The target was an alpha/beta hydrolase family protein from Roseobacteraceae.

Target sequence: MGGRVASLIADDLYASGTIAGLLCLGYPFHSQGKPGTRRTEHLADLRTPTLICQGTRDPFGTQDEVAGYDLSDRISLNWVDNGDHDLKTRKRVTGLTPQDSLMQVCEVAAAWCSTLIKR

Starting nanobody sequence: QVQLVESGGSLVQPGGSLRLSCAASGRTLSLNAMGWFRQAPGKEREFVAAIKSSGGKTNYADSAKGRFTLSRDNTKNTVYLQMNSLKPDDTAVYYCAALLFLWSARPAEDYQYWGQGTQVTVSS

A model of the two together, with the target as the first chain:
């Protein structure tokens, strides 16, 4: 629930200059396994630059489910192939160890942060 | 980490149609948009169209609206630009581009990955 709360207050903090952006590692788009409980209306108009690193099989919002969502142009998605809500993956499926997959997430997040600083 | 390969550029007559393709490979799950820019001789590179990975929302430059259609085949990580009613003013090198991070303004400076370009010539 922390990521959802952060996204609800982010624009006030962003407008005041208190934050430069929002990074979520696993966003709860809906209740676990219950796509009909989706509560994402505020994300359509979010003004805060946001990066969501999400596992493609995350039960709080899978890649197939989120593909149809109306999300702000300020929200970027970084999909972790075969990742769950904790961004854990299985080597048999991806060919990558959990550490390798985490390093890829860190690389993307660092690059994203760099673009915030330079703007 | 992402390679973009365009194809489909050719010589066509005014009023003709042409379909451009751009195939992405590499770490494509991090891409949030793909699109097309073009550059005519002696002019700055200009935005043509882009499509978001999530939601499939498309944006078109005014010069493209009503004539060009951008679509995406997610199973092949490929975007297509269908260009109809081509005019001599559409003559340019067309570049595929991919956007790792979304921003409210989408000038060329924000796109991280670029293809080599494909020539489109509209001439009698």
């Amino acid at each position: 629930m922390g990521g959802r709360v952060a996204s609800l207050i982010a624009d006030d903090l962003y407008a005041s200059g208190t934050i430069a952006g929002l990074l979520c590692l696993g966003y709860p788009f809906h209740s676990q396994g219950k796509p009909g409980t989706r509560r994402t209306e505020h994300l359509a108009d979010l003004r805060t630059p946001t990066l969501i690193c999400q596992g493609t099989r995350d039960p709080f919002g899978t890649q197939d489910e989120v593909a149809g969502y109306d999300l702000s142009d300020r929200i970027s998605l970084n999909w972790v192939d075969n990742g769950d809500h904790d961004l854990k993956t299985r080597k048999r499926v991806t060919g990558l160890t959990p550490q390798d997959s985490l390093m890829q997430v860190c690389e993307v997040a660092a690059a994203w942060c760099s673009t915030l600083i330079k703007r | 980490q992402v390679q973009l390969v365009e194809s489909g550029g050719s010589l066509v007559q005014p009023g003709g149609s042409l379909r451009l393709s751009c195939a992405a490979s590499g770490r494509t799950l991090s891409l949030n948009a793909m699109g097309w820019f073009r550059q005519a001789p002696g002019k700055e590179r200009e935005f043509v169209a882009a499509i978001k990975s999530s939601g499939g929302k498309t944006n078109y430059a005014d010069s493209a609206k009503g004539r060009f259609t951008l679509s995406r085949d997610n199973t092949k990580n490929t975007v297509y630009l269908q260009m109809n009613s081509l005019k001599p003013d559409d003559t340019a090198v067309y570049y595929c581009a991919a956007l790792l991070f979304l921003w409210s303004a989408r000038p060329a400076e924000d796109y991280q990955y670029w293809g080599q370009g494909t020539q489109v010539t509209v001439s009698s």

Every structure and binding outcome described here was predicted by computation, and none was measured.

## Candidate 1: S30G/S54V

In the starting nanobody, S30 in CDR1 hydrogen-bonded to target N78, while S54 in CDR2 only grazed target V66, A67, Y69, L71 and L77. S30G/S54V was predicted to boost binding and became the parent, the design on which further edits were made.

V54 nestled against target V66, Y69, L71 and L77, whereas G30 gave up the hydrogen bond. Elsewhere, binder W103 gained contact with target R74, and binder K57 lost a salt bridge to target D73. Valine probably suited the hydrophobic patch better than serine, although neither edit was tested alone.

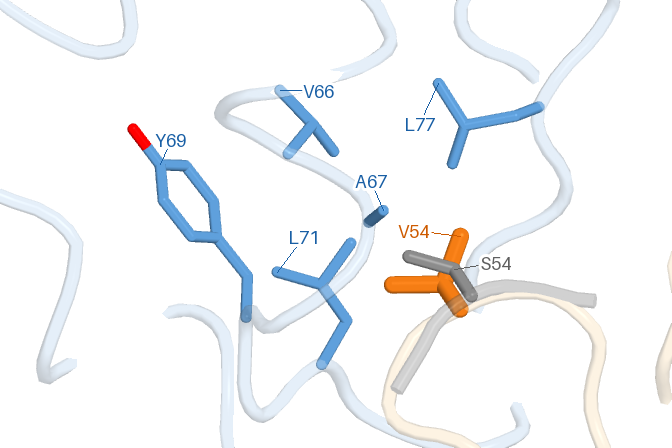
S54V beside target V66, Y69, L71 and L77, with the old side chain gray, the new one orange and target residues blue. The close-ups each come from a single predicted structure, whose polar contacts are dashed; the discussion ignores those that don't recur across predictions.

## Candidate 2: L29R/D110Q

Binder L29 rested against target W79 and D81, and D110 in CDR3 formed a salt bridge with target R119. With L29R/D110Q, predicted affinity fell sharply, and the parent was kept.

R29 made a hydrogen bond to target Q63 and a salt bridge to D81 but no longer lay against W79. Q110 had no lasting contact. Exposed polar pairs compete with water, so the new ones may have been poor compensation for what was lost.

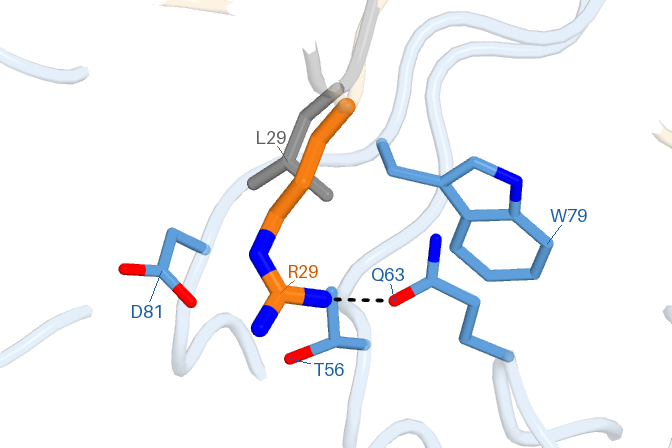
L29R with target T56, Q63, W79 and D81.

## Candidate 3: L29Y/G55F

Aromatic residues replaced binder L29, which touched target W79 and D81, and binder G55, whose backbone hydrogen-bonded to that of target A67. The candidate ranked far lower than the parent.

It could not be placed reliably on the target, so its contacts were unknown. Either ring might have been too bulky, or the CDR2 turn might have needed backbone angles that favor glycine.

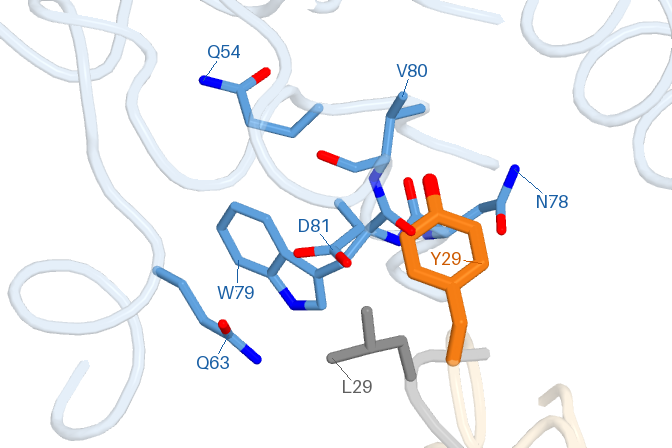
L29Y superimposed on the parent's pose, near target Q63, N78, W79 and D81.

## Candidate 4: A108E/Q112N

Neither A108 nor Q112, both in the binder's CDR3, had a persistent contact with the target. The predicted effect of A108E/Q112N was positive, and this candidate became the new parent.

E108 only brushed target R119, and N112 remained unengaged. The larger changes were nearby: binder A105 gained a backbone-to-backbone hydrogen bond with target T115 and contact with K118, while binder R106 bonded to the backbone of target I117. In exchange, binder W103 lost its packing against target L116 and R119, and binder D110 lost its salt bridge. The benefit may have been indirect, with CDR3 resettling along the target's positively charged C-terminal tail.

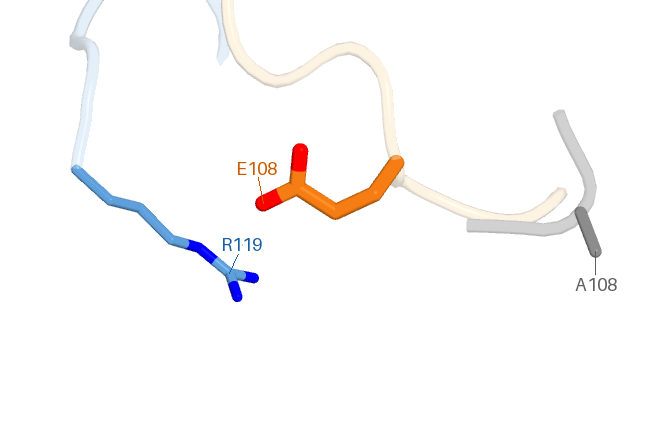
A108E near target R119, with the previous binder superimposed on the new pose.

## Candidate 5: L102V/R106K

Binder L102 leaned on target D73 and used its backbone to hydrogen-bond with S76. Binder R106 bonded to the backbones of target S114 and I117 and lay against R119. L102V/R106K was predicted to diminish binding greatly.

V102 preserved leucine's contacts, but K106 held none of arginine's. Binder A105 also lost its links to target T115 and K118, although binder W103 regained target R119. The looser hold on the tail could have mattered, as could valine's branching close to the backbone, and this pair did not separate the two.

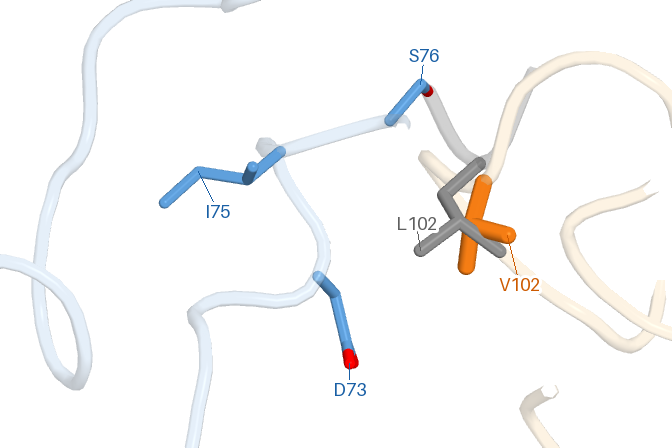
L102V with target D73, I75 and S76.

## Candidate 6: S53W/G55F

Both edits fell in CDR2, where S53 lightly touched target A67 and G55 shared a backbone hydrogen bond with it. Predicted affinity fell steeply for S53W/G55F.

No dependable binding pose emerged. Both candidates containing G55F had now behaved this way, which suggested that the turn needed its glycine, though the large tryptophan could also have been disruptive.

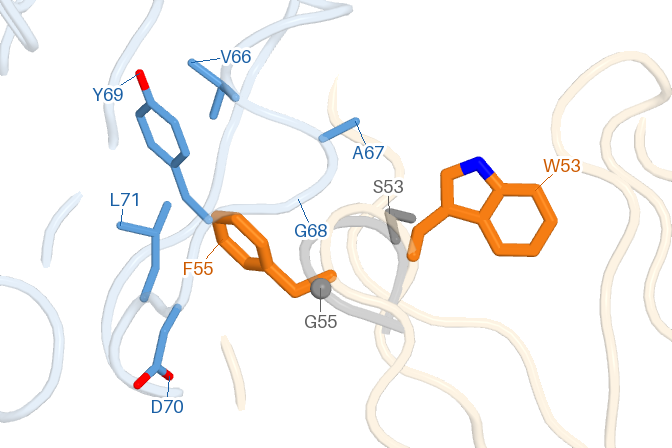
S53W/G55F overlaid on the parent's pose, beside target V66, A67, G68 and Y69.

## Candidate 7: R27Y/L102T

In the parent, R27 of CDR1 lay against target Q104 and formed a salt bridge with E107, while binder L102 contacted target D73 and S76. R27Y/L102T had a strongly negative predicted effect.

Y27 traded arginine's contacts for a hydrogen bond to the backbone of target W79. T102 added hydrogen bonds to target S76 and the backbones of D73 and I75, but binder A105 and R106 let go of target K118 and I117, respectively. Burying a hydroxyl costs its interactions with water, so the added bonds may have done little to offset the lost charge pair and leucine packing.

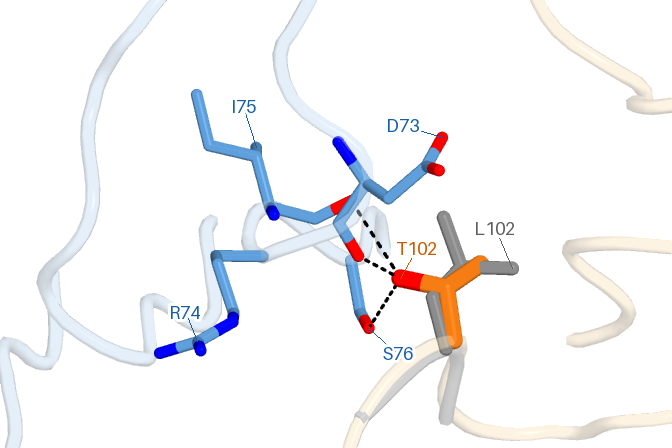
L102T alongside target D73, R74, I75 and S76.

## Candidate 8: S53W/L99I

Binder S53 made only glancing contact with target A67, and L99 in CDR3 had no regular partner on the target. S53W/L99I ranked much lower than the parent.

The pose was too uncertain to interpret. As S53W had also appeared in candidate 6, excess bulk in CDR2 was a reasonable suspicion, but isoleucine could instead have altered the shape of CDR3.

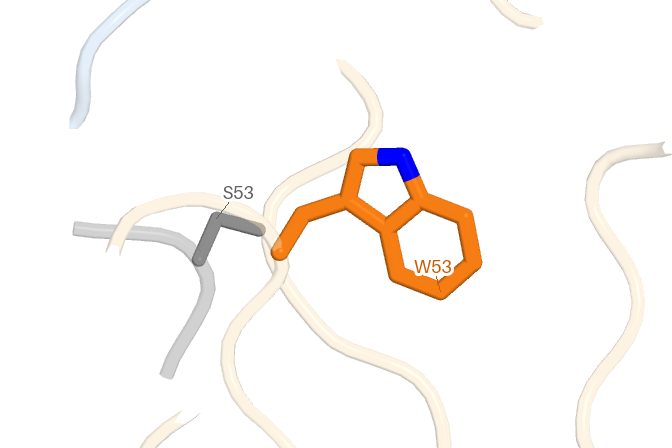
S53W, with no target residue near enough to be drawn.

## Candidate 9: V54N/L102V

Binder V54 occupied the patch formed by target V66, Y69, L71 and L77, and binder L102 met target D73 and S76. Together, V54N/L102V caused a large fall in predicted affinity.

N54 hydrogen-bonded to the backbones of target V66 and Y69 and touched A67 and L77. V102 retained the bond to target S76 but lost the packing against D73. Binder W103 gained target L116, while binder A105 lost target K118. Because asparagine found substitute contacts, the likelier cause was L102V, which this candidate shared with candidate 5.

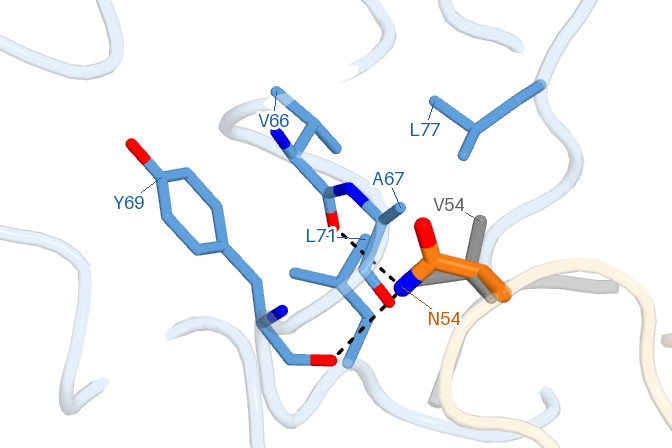
V54N among target V66, A67, Y69, L71 and L77.

## Candidate 10: S53R/S104M

Binder S53 skimmed target A67, and S104 in CDR3 hydrogen-bonded to the backbone of target T115. S53R/S104M was predicted to diminish binding.

R53 made only faint contact with target Q63 and A67, and M104 found no stable partner. Binder A105 lost its contacts with target T115 and K118, and binder R106 its bond to target I117. Methionine lacks serine's hydroxyl and needs more room, so it may have unsettled this part of CDR3, though S53R could have contributed.

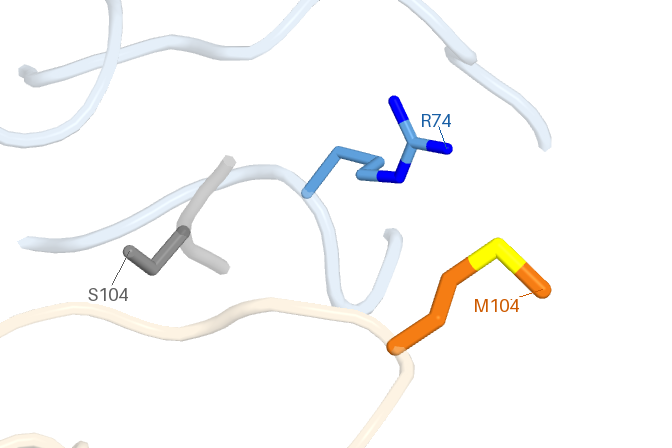
S104M near target R74, with the parent superimposed on the new pose.

## Candidate 11: W103F/R106K

Binder W103 sat against target P49 and R74, while binder R106 engaged target S114, I117 and R119. W103F/R106K left predicted affinity essentially unchanged, so the parent stayed.

F103 touched target P49, L116 and R119 and made a backbone hydrogen bond to R74. K106 again disengaged. Binder A105 exchanged target T115 and K118 for D73, and binder F101 lost contact with target T115. Either phenylalanine compensated, or the lost tail contacts were dispensable. The latter reading would point to L102V as the main problem in candidate 5.

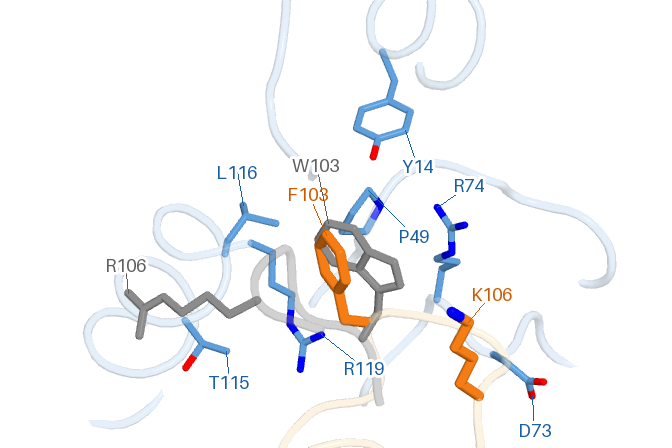
W103F/R106K with target P49, R74, T115, L116 and R119.

## Candidate 12: F101L/L102V

F101 in CDR3 fitted against a largely hydrophobic surface made of target L51, V108, A111, W112 and T115. Its neighbor L102 contacted target D73 and S76. The predicted effect of F101L/L102V was severely negative.

The candidate had no trustworthy placement on the target. Leucine may have covered that surface less well than an aromatic ring, but L102V had already accompanied large losses, so the result could not be assigned to F101L.

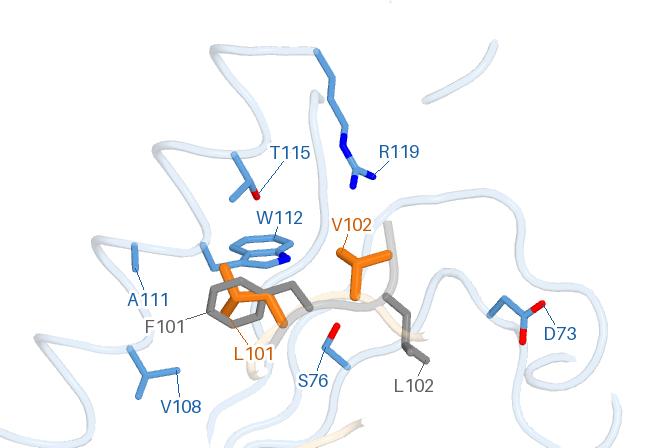
F101L/L102V with target D73, S76, V108, A111, W112 and T115.

## Candidate 13: L29M/L100S

In the parent, binder L29 lay against target W79 and D81 and shared a backbone hydrogen bond with W79. L100 in CDR3 just reached target S76. L29M/L100S ranked far lower.

M29 kept the backbone bond and touched target T56 and D81, but no longer packed against W79. S100 made no sustained contact, and the nanobody shifted on the target. The loss could have reflected poorer packing at position 29 or a role for L100 in supporting its own loop.

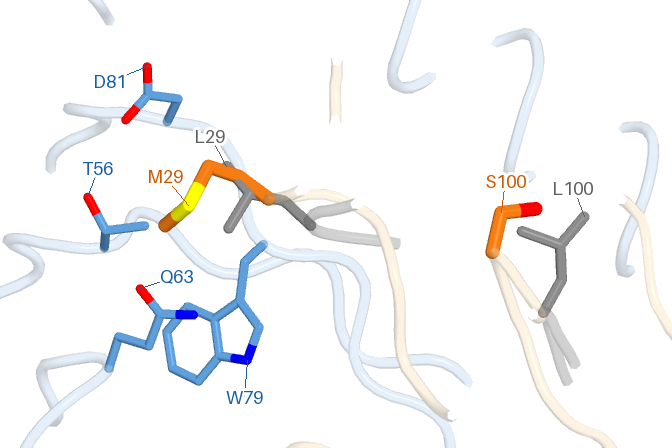
L29M/L100S, shown with target T56, Q63, W79 and D81.

## Candidate 14: L29P/V54D

These edits replaced binder L29, with its backbone bond to target W79 and packing against W79 and D81, and binder V54, seated among target V66, Y69, L71 and L77. Predicted affinity fell markedly with L29P/V54D.

P29 only grazed target N78 and W79, and D54 scarcely reached target A67 and L77. Binder R27, N32 and R106 also lost interactions with target E107, L77 and I117, respectively. Both edits were plausible causes, since proline has no backbone NH to donate and aspartate's charge is costly to bury in a hydrophobic patch.

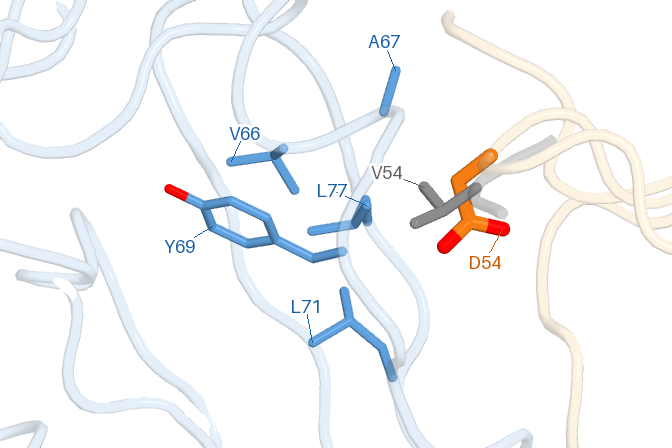
V54D beside target V66, A67, Y69, L71 and L77.

## Candidate 15: K52R/V54N

K52 in CDR2 hydrogen-bonded to the backbone of target L71 and formed a salt bridge with D73, while binder V54 covered the adjacent hydrophobic patch. K52R/V54N ranked about level with the parent and was not carried forward.

R52 bonded to the backbones of target L71 and S72 without the salt bridge. N54 bonded to the backbone of target V66 and contacted V66, A67 and L77. These gains apparently balanced the losses, suggesting that position 54 could accept a neutral polar residue and adding to the case against L102V in candidate 9.

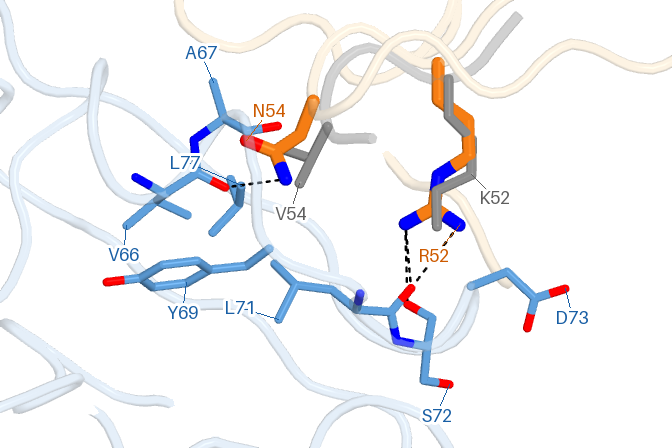
K52R/V54N with target V66, A67, L71, S72, D73 and L77.

## The final design

Candidate 4, carrying S30G/S54V/A108E/Q112N, was the best design overall. It ranked far higher than the starting nanobody, and its interface was predicted with confidence.

Final sequence: QVQLVESGGSLVQPGGSLRLSCAASGRTLGLNAMGWFRQAPGKEREFVAAIKSVGGKTNYADSAKGRFTLSRDNTKNTVYLQMNSLKPDDTAVYYCAALLFLWSARPEEDYNYWGQGTQVTVSS

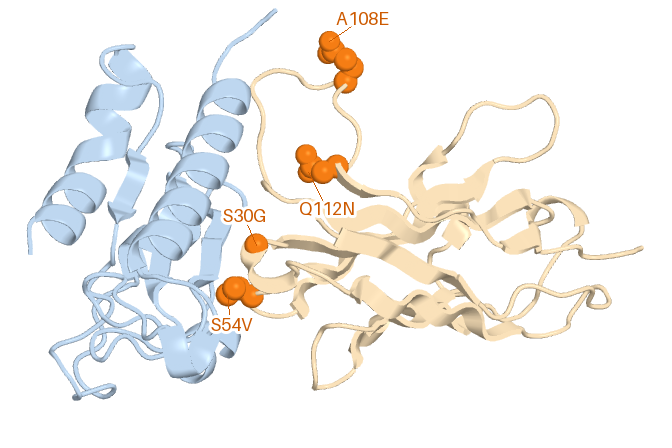
The whole final complex, with the target pale blue, the binder pale orange and side chains that differ from the start as orange spheres.

## What the predictions favored

The predictions favored hydrophobic contacts from all three binder loops, supported by hydrogen bonds to the target's backbone. In CDR1, this meant leucine at position 29 against target W79 and arginine at 27 near target E107. In CDR2, it meant a basic residue at 52, glycine at 55 and valine at 54 against target V66, Y69, L71 and L77, although asparagine at 54 was tolerated alongside K52R.

In CDR3, the preferred arrangement placed F101 against the target surface around V108 and W112, L102 beside target D73 and S76, and an aromatic residue at 103 against target P49. Binder S104, A105 and R106 bonded to the target's C-terminal backbone, though some of those bonds were expendable when W103F was present.

The changes to avoid were replacing binder L29, putting beta-branched valine or threonine at 102, adding bulk at 53, 55 or 104, and introducing a negative charge at 54. Candidates that replaced binder R27, L100 or F101 also ranked far lower. Because every edit was made as part of a pair, each of these single-position preferences remained an inference.